Mutating a nanobody against a DUF4376 domain-containing protein

The starting design was a nanobody (VHH) resting against a helical surface of a DUF4376 domain-containing protein from Pasteurellaceae. All complexes described here were modeled, and the binding outcomes are predictions drawn from them, not measurements.

Target sequence: MKYFFDKKSNAFLVEGIHTITTDAITVTAEFYEQAIEARASGAEIYVESGEVRISAPRPSPYHERVGRLWQLKDSGKQAQLLAQRVQVRKQINAKRDECVNGGVYVHQIDKWVDTDEKGQANLVQIKADFDLNGKEQEFSLICADNSVYQLNYESFKAVWNAVRELKTKMFENAYMHKILLEQNNNPLEYDWSLGWAKTYEETINE

Starting nanobody: QVQLVESGGGLVQAGGSLRLSCAASGSLASFIITGWYRQAPGKQRELVAAILAGGRLMYADSVKGRFTLSRDNAKNTVYLQMNSLKPEDTAVYYCNVVTENDYWGQGTQVTVSS

Predicted structure:
Amino acid sequence: MKYFFDKKSNAFLVEGIHTITTDAITVTAEFYEQAIEARASGAEIYVESGEVRISAPRPSPYHERVGRLWQLKDSGKQAQLLAQRVQVRKQINAKRDECVNGGVYVHQIDKWVDTDEKGQANLVQIKADFDLNGKEQEFSLICADNSVYQLNYESFKAVWNAVRELKTKMFENAYMHKILLEQNNNPLEYDWSLGWAKTYEETINE
Amino acid sequence: QVQLVESGGGLVQAGGSLRLSCAASGSLASFIITGWYRQAPGKQRELVAAILAGGRLMYADSVKGRFTLSRDNAKNTVYLQMNSLKPEDTAVYYCNVVTENDYWGQGTQVTVSS
Repeated sequence: MKYFFDKKSNAFLVEGIHTITTDAITVTAEFYEQAIEARASGAEIYVESGEVRISAPRPSPYHERVGRLWQLKDSGKQAQLLAQRVQVRKQINAKRDECVNGGVYVHQIDKWVDTDEKGQANLVQIKADFDLNGKEQEFSLICADNSVYQLNYESFKAVWNAVRELKTKMFENAYMHKILLEQNNNPLEYDWSLGWAKTYEETINE
Repeated sequence: QVQLVESGGGLVQAGGSLRLSCAASGSLASFIITGWYRQAPGKQRELVAAILAGGRLMYADSVKGRFTLSRDNAKNTVYLQMNSLKPEDTAVYYCNVVTENDYWGQGTQVTVSS
């Protein structure tokens, strides 16, 4: 089935359905389908230098037409800015949580300790046992490399403080990035890559 | 859940002082960031001052030297001492804490008359 575009009527003509005008320009079936979809999204079909072309479709609900181009509405500029900030905050928060849950190196015991939800809960349980049953106890800790470290109260405090410091630093870094993001009028180009701790997985895969 | 109750707002003449308090339902030592924000009519909420977990203090440039942020861990209370108040300090002041989530108080009105 052959397809044509008629400049004067600004309409597509289909062989066998429409009368094909003398000035009609042949188009492929692929172009025809593409053009119909684009026009449904606000694109304009036009002829330039003897070729049939498709203008850009509406980029977002916040744009208004200016000829063959689109311009962000003033009210839409604020809504888009706010939506972009929300999206980037979610990315910053996700990176923070990845780092907090990704393990910590404790130099006092020369081991990586798990800091995921189960790892943190295990440390809370050990702390509770020290609080209830005294500081003379020892506990076996399975480290990130699956080795076992024998914790006493002093080495437990070192592990506890390292986990708390990791969480503190990652939450502070995320907070600082979100403050700077709020001041940025181009949120999608804001560079939030700095200040994150490496995870155990990142360390062993380098 | 963390609940925050602000107090100490009110009407004051320019050049005067107010002390805001934020009482928290939970240990301040477990909070990673504690701070004060403010929102004036028709403006976006802005940072005033914050305490990071390590004790580092941050102040907005507009309040440096006039406002002092402090905390009392025994009372689970954070204070904002506001001196040399100006009409442009008029706003609703909000307490904020960060743990795993962000928590906000209901706000306290500060009005500085000229």

Numbering is sequential along each chain, without an antibody scheme. The nanobody's I33 in CDR1 and V98 in CDR3 lay against target Y175, to which framework Y37 made a hydrogen bond. In CDR2, L52 and the A53 backbone met target E172, while M58 touched target M176. Binder I32 leaned on target F171, and binder E100 formed a salt bridge with target K167. This was the first baseline, the best design so far, on which mutations were made.

The first design changed I to P at position 32, L to E at 52 and V to Q at 98. It scored below the baseline and was dropped. No reliable pose emerged, but polar replacements for side chains touching target E172 and Y175 may have cost packing.

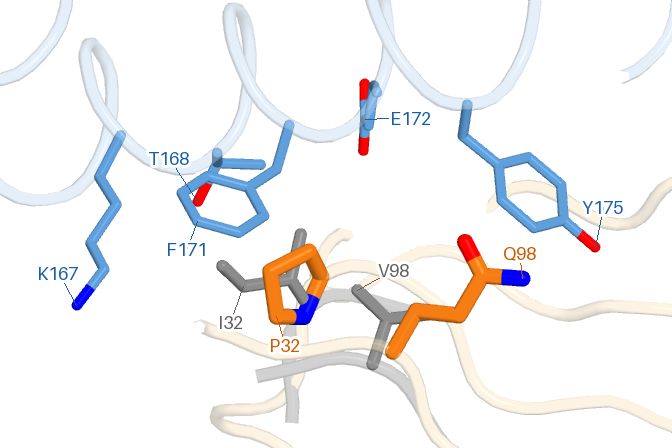
I to P at 32 and V to Q at 98 near target F171 and Y175, with old side chains gray, new ones orange and target residues blue. The close-ups each come from a single predicted structure, whose polar contacts are dashed; the text counts only contacts that most of the models share.

Changing V to S at position 98 was predicted to strengthen binding and set a new baseline. Serine kept the contact with target Y175 and added a hydrogen bond to target K178, suggesting that a small polar group suited this spot. The pose also shifted: framework Q44 and R45 reached target N185 and E182, respectively, although R45 neared the like-charged target R89 and binder E100 lost its salt bridge.

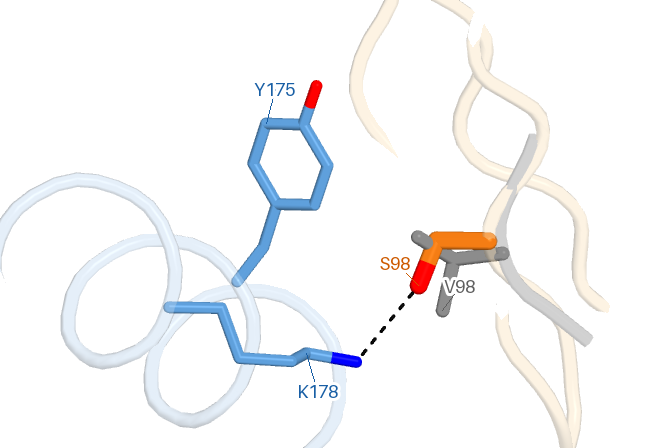
V to S at 98, beside target Y175 and K178.

Next came M to K at position 58 with E to Y at 100, which scored about level and left the baseline in place. Lysine reached target I179 as well as M176, and tyrosine added contact with target F171. Lost packing between binder D102 and target K178 may have offset these gains.

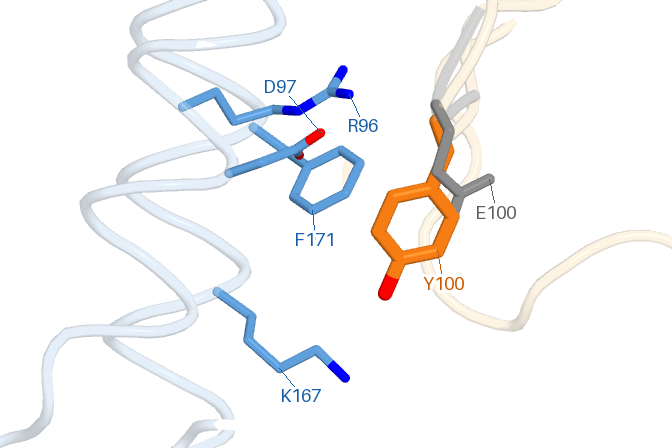
E to Y at 100, near target R96 and F171.

Pairing G to Y at position 54 with E to Y at 100 was predicted to weaken binding greatly, so neither was kept. G54 had only grazed target T168 and E172, and the E100 backbone had bonded to target R96. Without a dependable new pose, the contacts could not explain the loss.

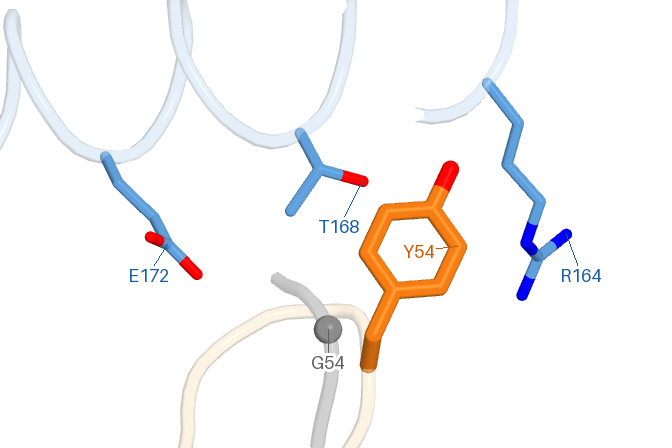
G to Y at 54, near target R164, T168 and E172.

A design with S to Y at position 98 and E to Q at 100 scored far below the baseline and was discarded. Its placement was uncertain, though a bulky ring might not have fitted where serine met target Y175 and K178.

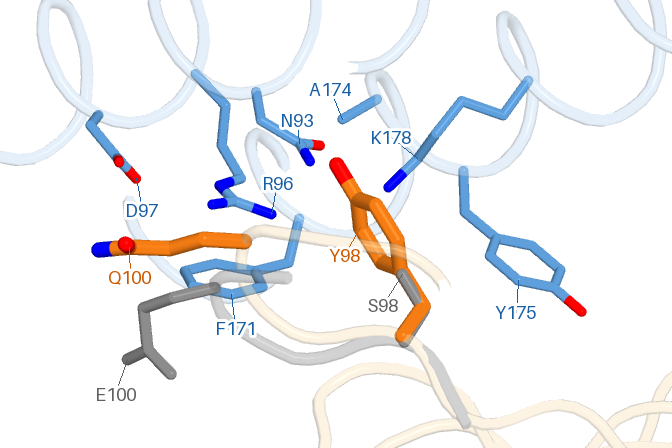
S to Y at 98 and E to Q at 100, near target R96, Y175 and K178.

Combining M to K at position 58, S to V at 98 and E to Y at 100 fell far below the baseline, with no settled pose. The mutations at 58 and 100 had been neutral together, which singled out valine. Its side chain could not supply serine's hydrogen bond to target K178, a likely reason.

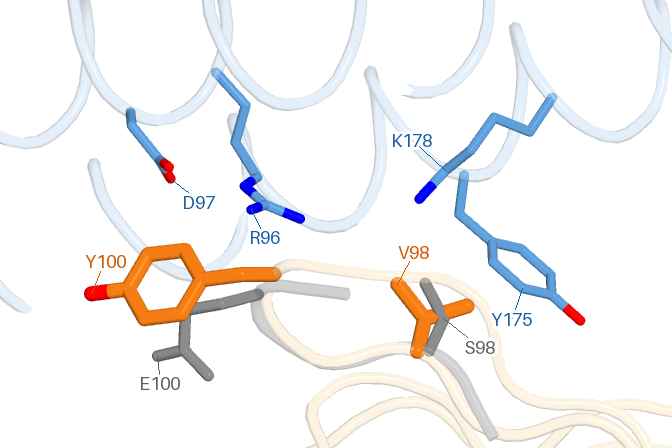
E to Y at 100 and S to V at 98, near target R96, Y175 and K178.

With F to R at position 31 and A to T at 50, predicted binding weakened sharply, and the baseline stood. F31 had rested on target K167 and F171, and A50 on target Y175. The new pose was unreliable, but a positive charge beside lysine or crowding by threonine could have been responsible.

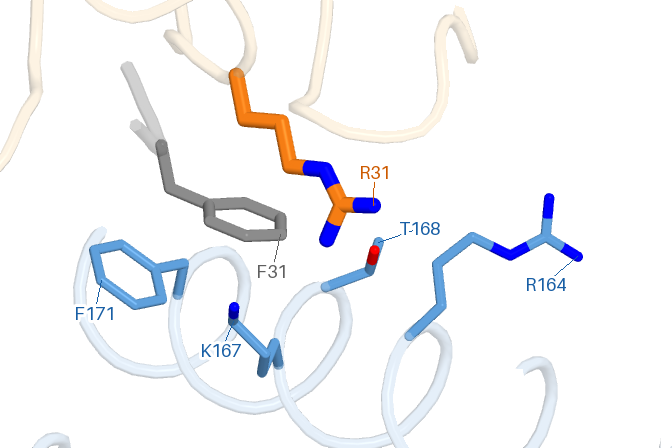
F to R at 31, near target R164, K167 and F171.

Another design carried G to Y at position 35, G to T at 54 and T to E at 99. It scored far below the baseline and could not be placed with confidence. The glycines had sat close to target Y175 and E172, respectively, so added bulk may have interfered, although no mutation was isolated.

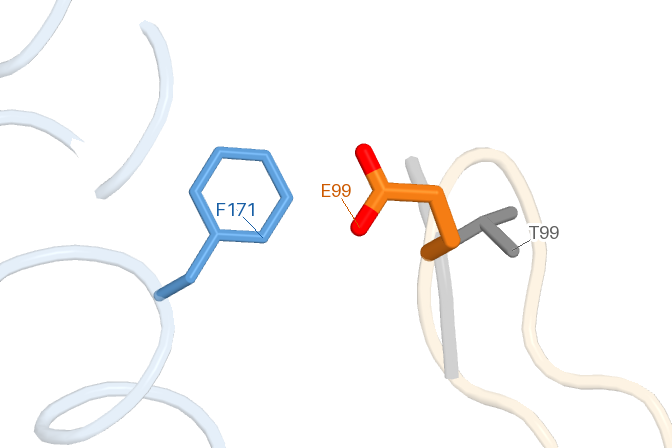
T to E at 99, shown with target F171.

Changing L to I at position 52, R to K at 56 and T to I at 99 was predicted to weaken binding severely, and the design was set aside. L52 had touched target E172, Y175 and M176, while R56 had formed a salt bridge with that glutamate. No trustworthy pose remained; even conservative swaps alter branching and reach, which may have mattered.

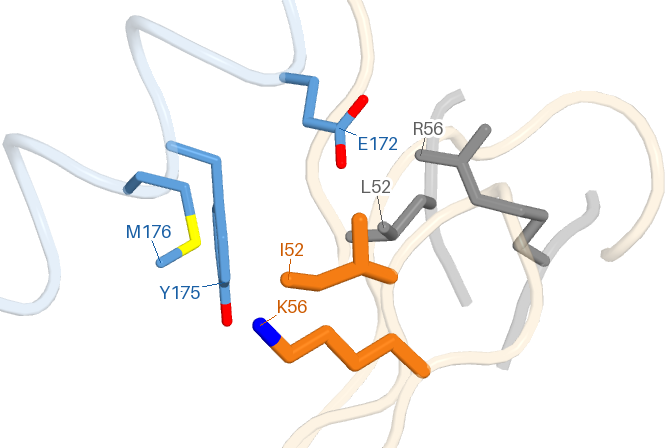
L to I at 52 and R to K at 56, near target E172, Y175 and M176.

The combination of G to Y at position 54, E to Y at 100 and N to D at 101 scored above the baseline and replaced it. Y54 settled against target R164 and T168. Y100 kept the backbone bond to target R96 and added packing against the aromatic target F171. The same two tyrosines had fared badly without D101, so aspartate made the difference here. Contacts did not explain why, since neither residue at 101 steadily touched the target.

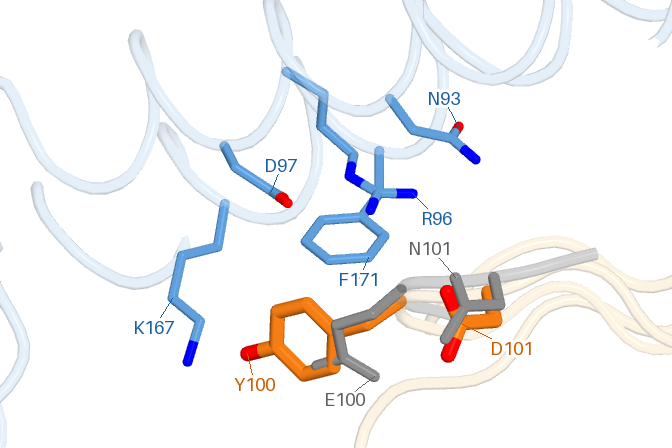
E to Y at 100 and N to D at 101, near target R96 and F171.

Reverting Y to G at position 54 was predicted to weaken binding, so tyrosine stayed. The binder backbone at 53 and 54 gained hydrogen bonds to target E172, but the ring's packing on target R164 and T168 vanished, along with some framework contacts. The ring apparently helped seat the nanobody.

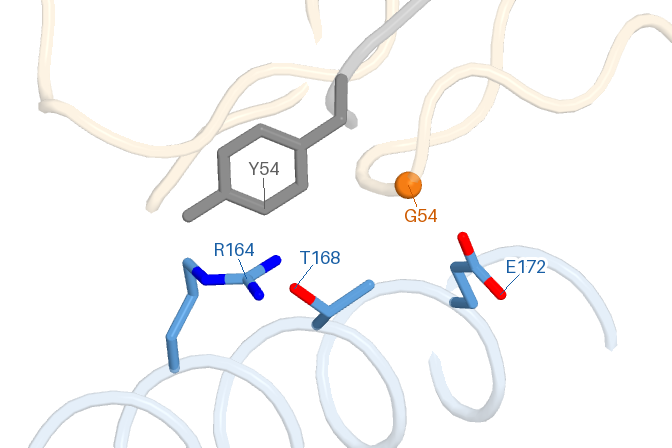
Y to G at 54, near target R164, T168 and E172.

Mutating A to G at position 50, L to E at 52 and D to E at 102 put the design far below the baseline, which was retained. A50 and L52 had both lain against target Y175, and D102 had bonded to target N93 and K178. With no credible pose, lost packing and repulsion between binder E52 and target E172 were only plausible explanations.

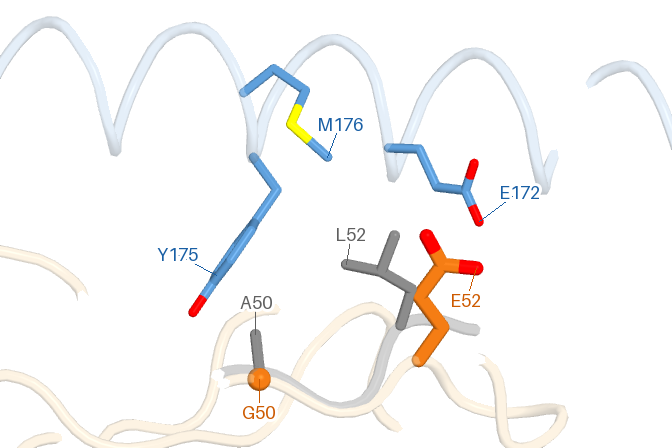
L to E at 52 and A to G at 50, near target E172, Y175 and M176.

Together, A to P at position 53 and M to K at 58 were predicted to strengthen binding, and both were carried forward. Proline pressed against target T168 and E172, which alanine had merely brushed, and may have stiffened the loop. Lysine's long chain spanned target M176 and I179, and binder Y37 gained contact with target E182. Neither mutation was tested alone.

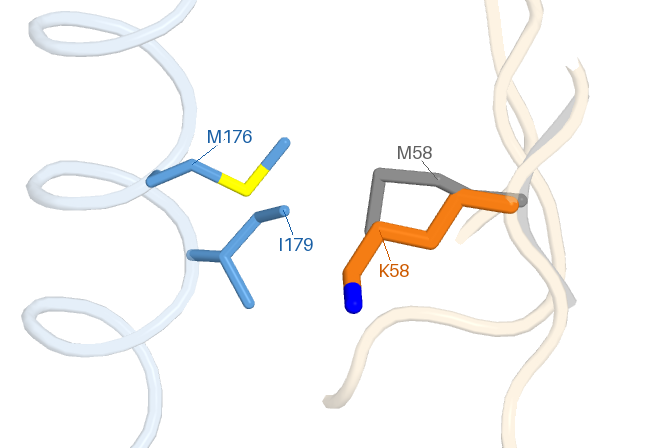
M to K at 58, beside target M176 and I179.

A design with F to L at position 31, G to N at 35 and Y to G at 100 scored far below the baseline and went no further. Its pose was unresolved. F31 and Y100 had both met target F171, so removing their rings probably stripped away useful aromatic packing.

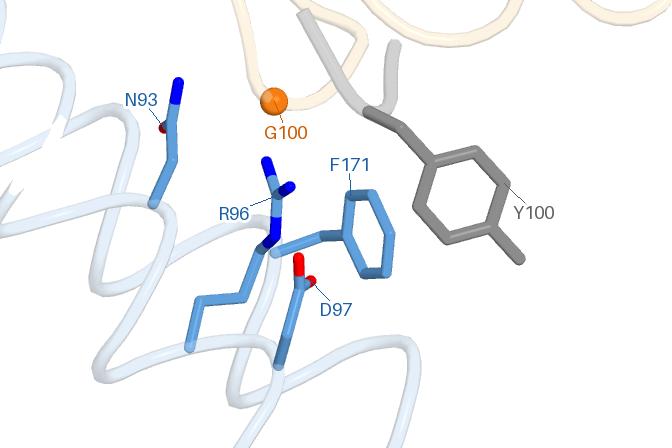
Y to G at 100, near target N93, R96 and F171.

Changing A to S at position 29, I to A at 32 and T to D at 99 scored above the baseline, and all three were adopted. Positions 29 and 32 had no stable target contact before or after, and 99 kept its backbone bond to target R96. Some contacts elsewhere were lost, including binder L52 with target M176, leaving the gain unexplained.

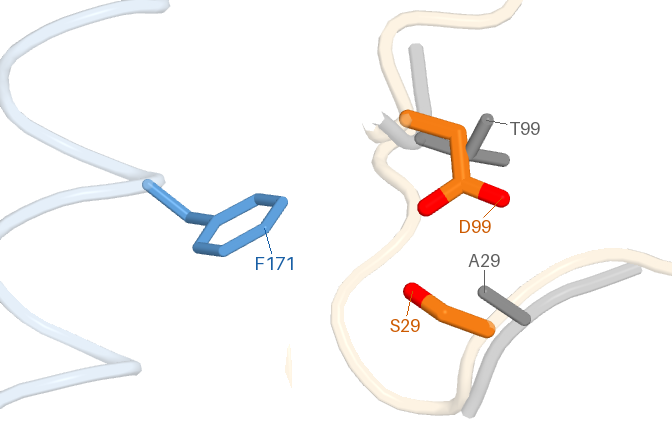
T to D at 99 and A to S at 29, shown with target F171.

Introducing Y to G at position 54, K to L at 58 and S to V at 98 was predicted to weaken binding, and the baseline held. Glycine gave up target R164, although binder F31 picked it up. Leucine no longer reached target I179, and valine touched target K178 without hydrogen bonding. Any of these losses could have contributed.

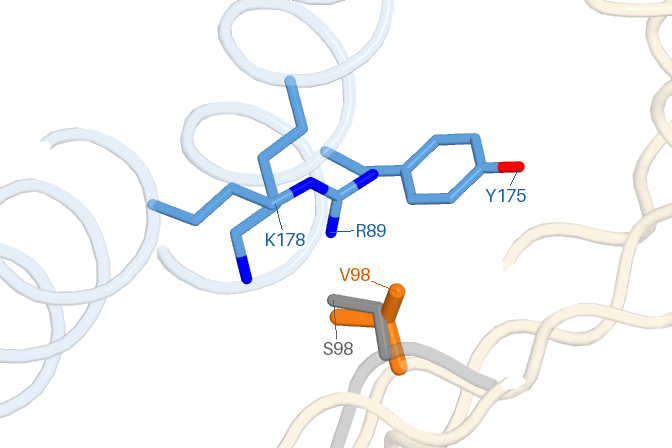
S to V at 98, near target Y175 and K178.

The best design overall carried the new residues S29, A32, P53, Y54, K58, S98, D99, Y100 and D101. It scored far above the start, and its interface was modeled with confidence.

Final nanobody: QVQLVESGGGLVQAGGSLRLSCAASGSLSSFAITGWYRQAPGKQRELVAAILPYGRLKYADSVKGRFTLSRDNAKNTVYLQMNSLKPEDTAVYYCNVSDYDDYWGQGTQVTVSS

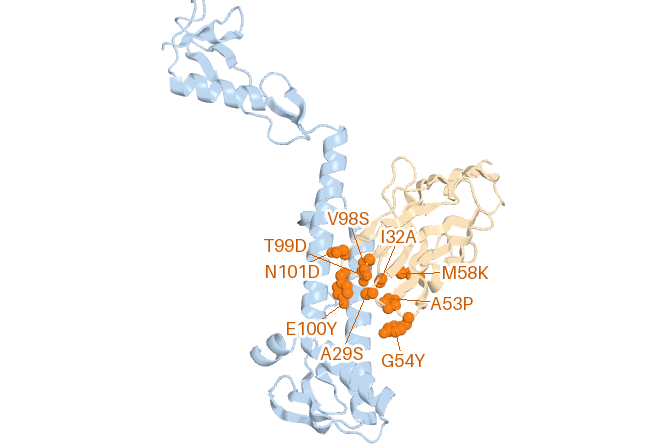
The final complex, with the target pale blue, the binder pale orange and side chains that differ from the start as orange spheres.

For this target, the predictions favored surrounding its Y175 with binder I33, Y37, A50, L52 and S98, and meeting its F171 with aromatic rings at 31 and 100. The clearest preferences were for a small hydrogen-bonding serine at 98, facing target K178, and for tyrosine at 54, facing target R164, when accompanied by D101. Proline at 53 and lysine at 58 were favored as a pair. Around this core, binder R56, D102 and R45 supplied opposite charges to target E172, K178 and E182, respectively. The predictions disfavored returning to valine at 98 or glycine at 54. Less certainly, because these mutations came in groups, they also argued against larger residues at 35 or 98, glutamate at 52 and losing the rings at 31 and 100.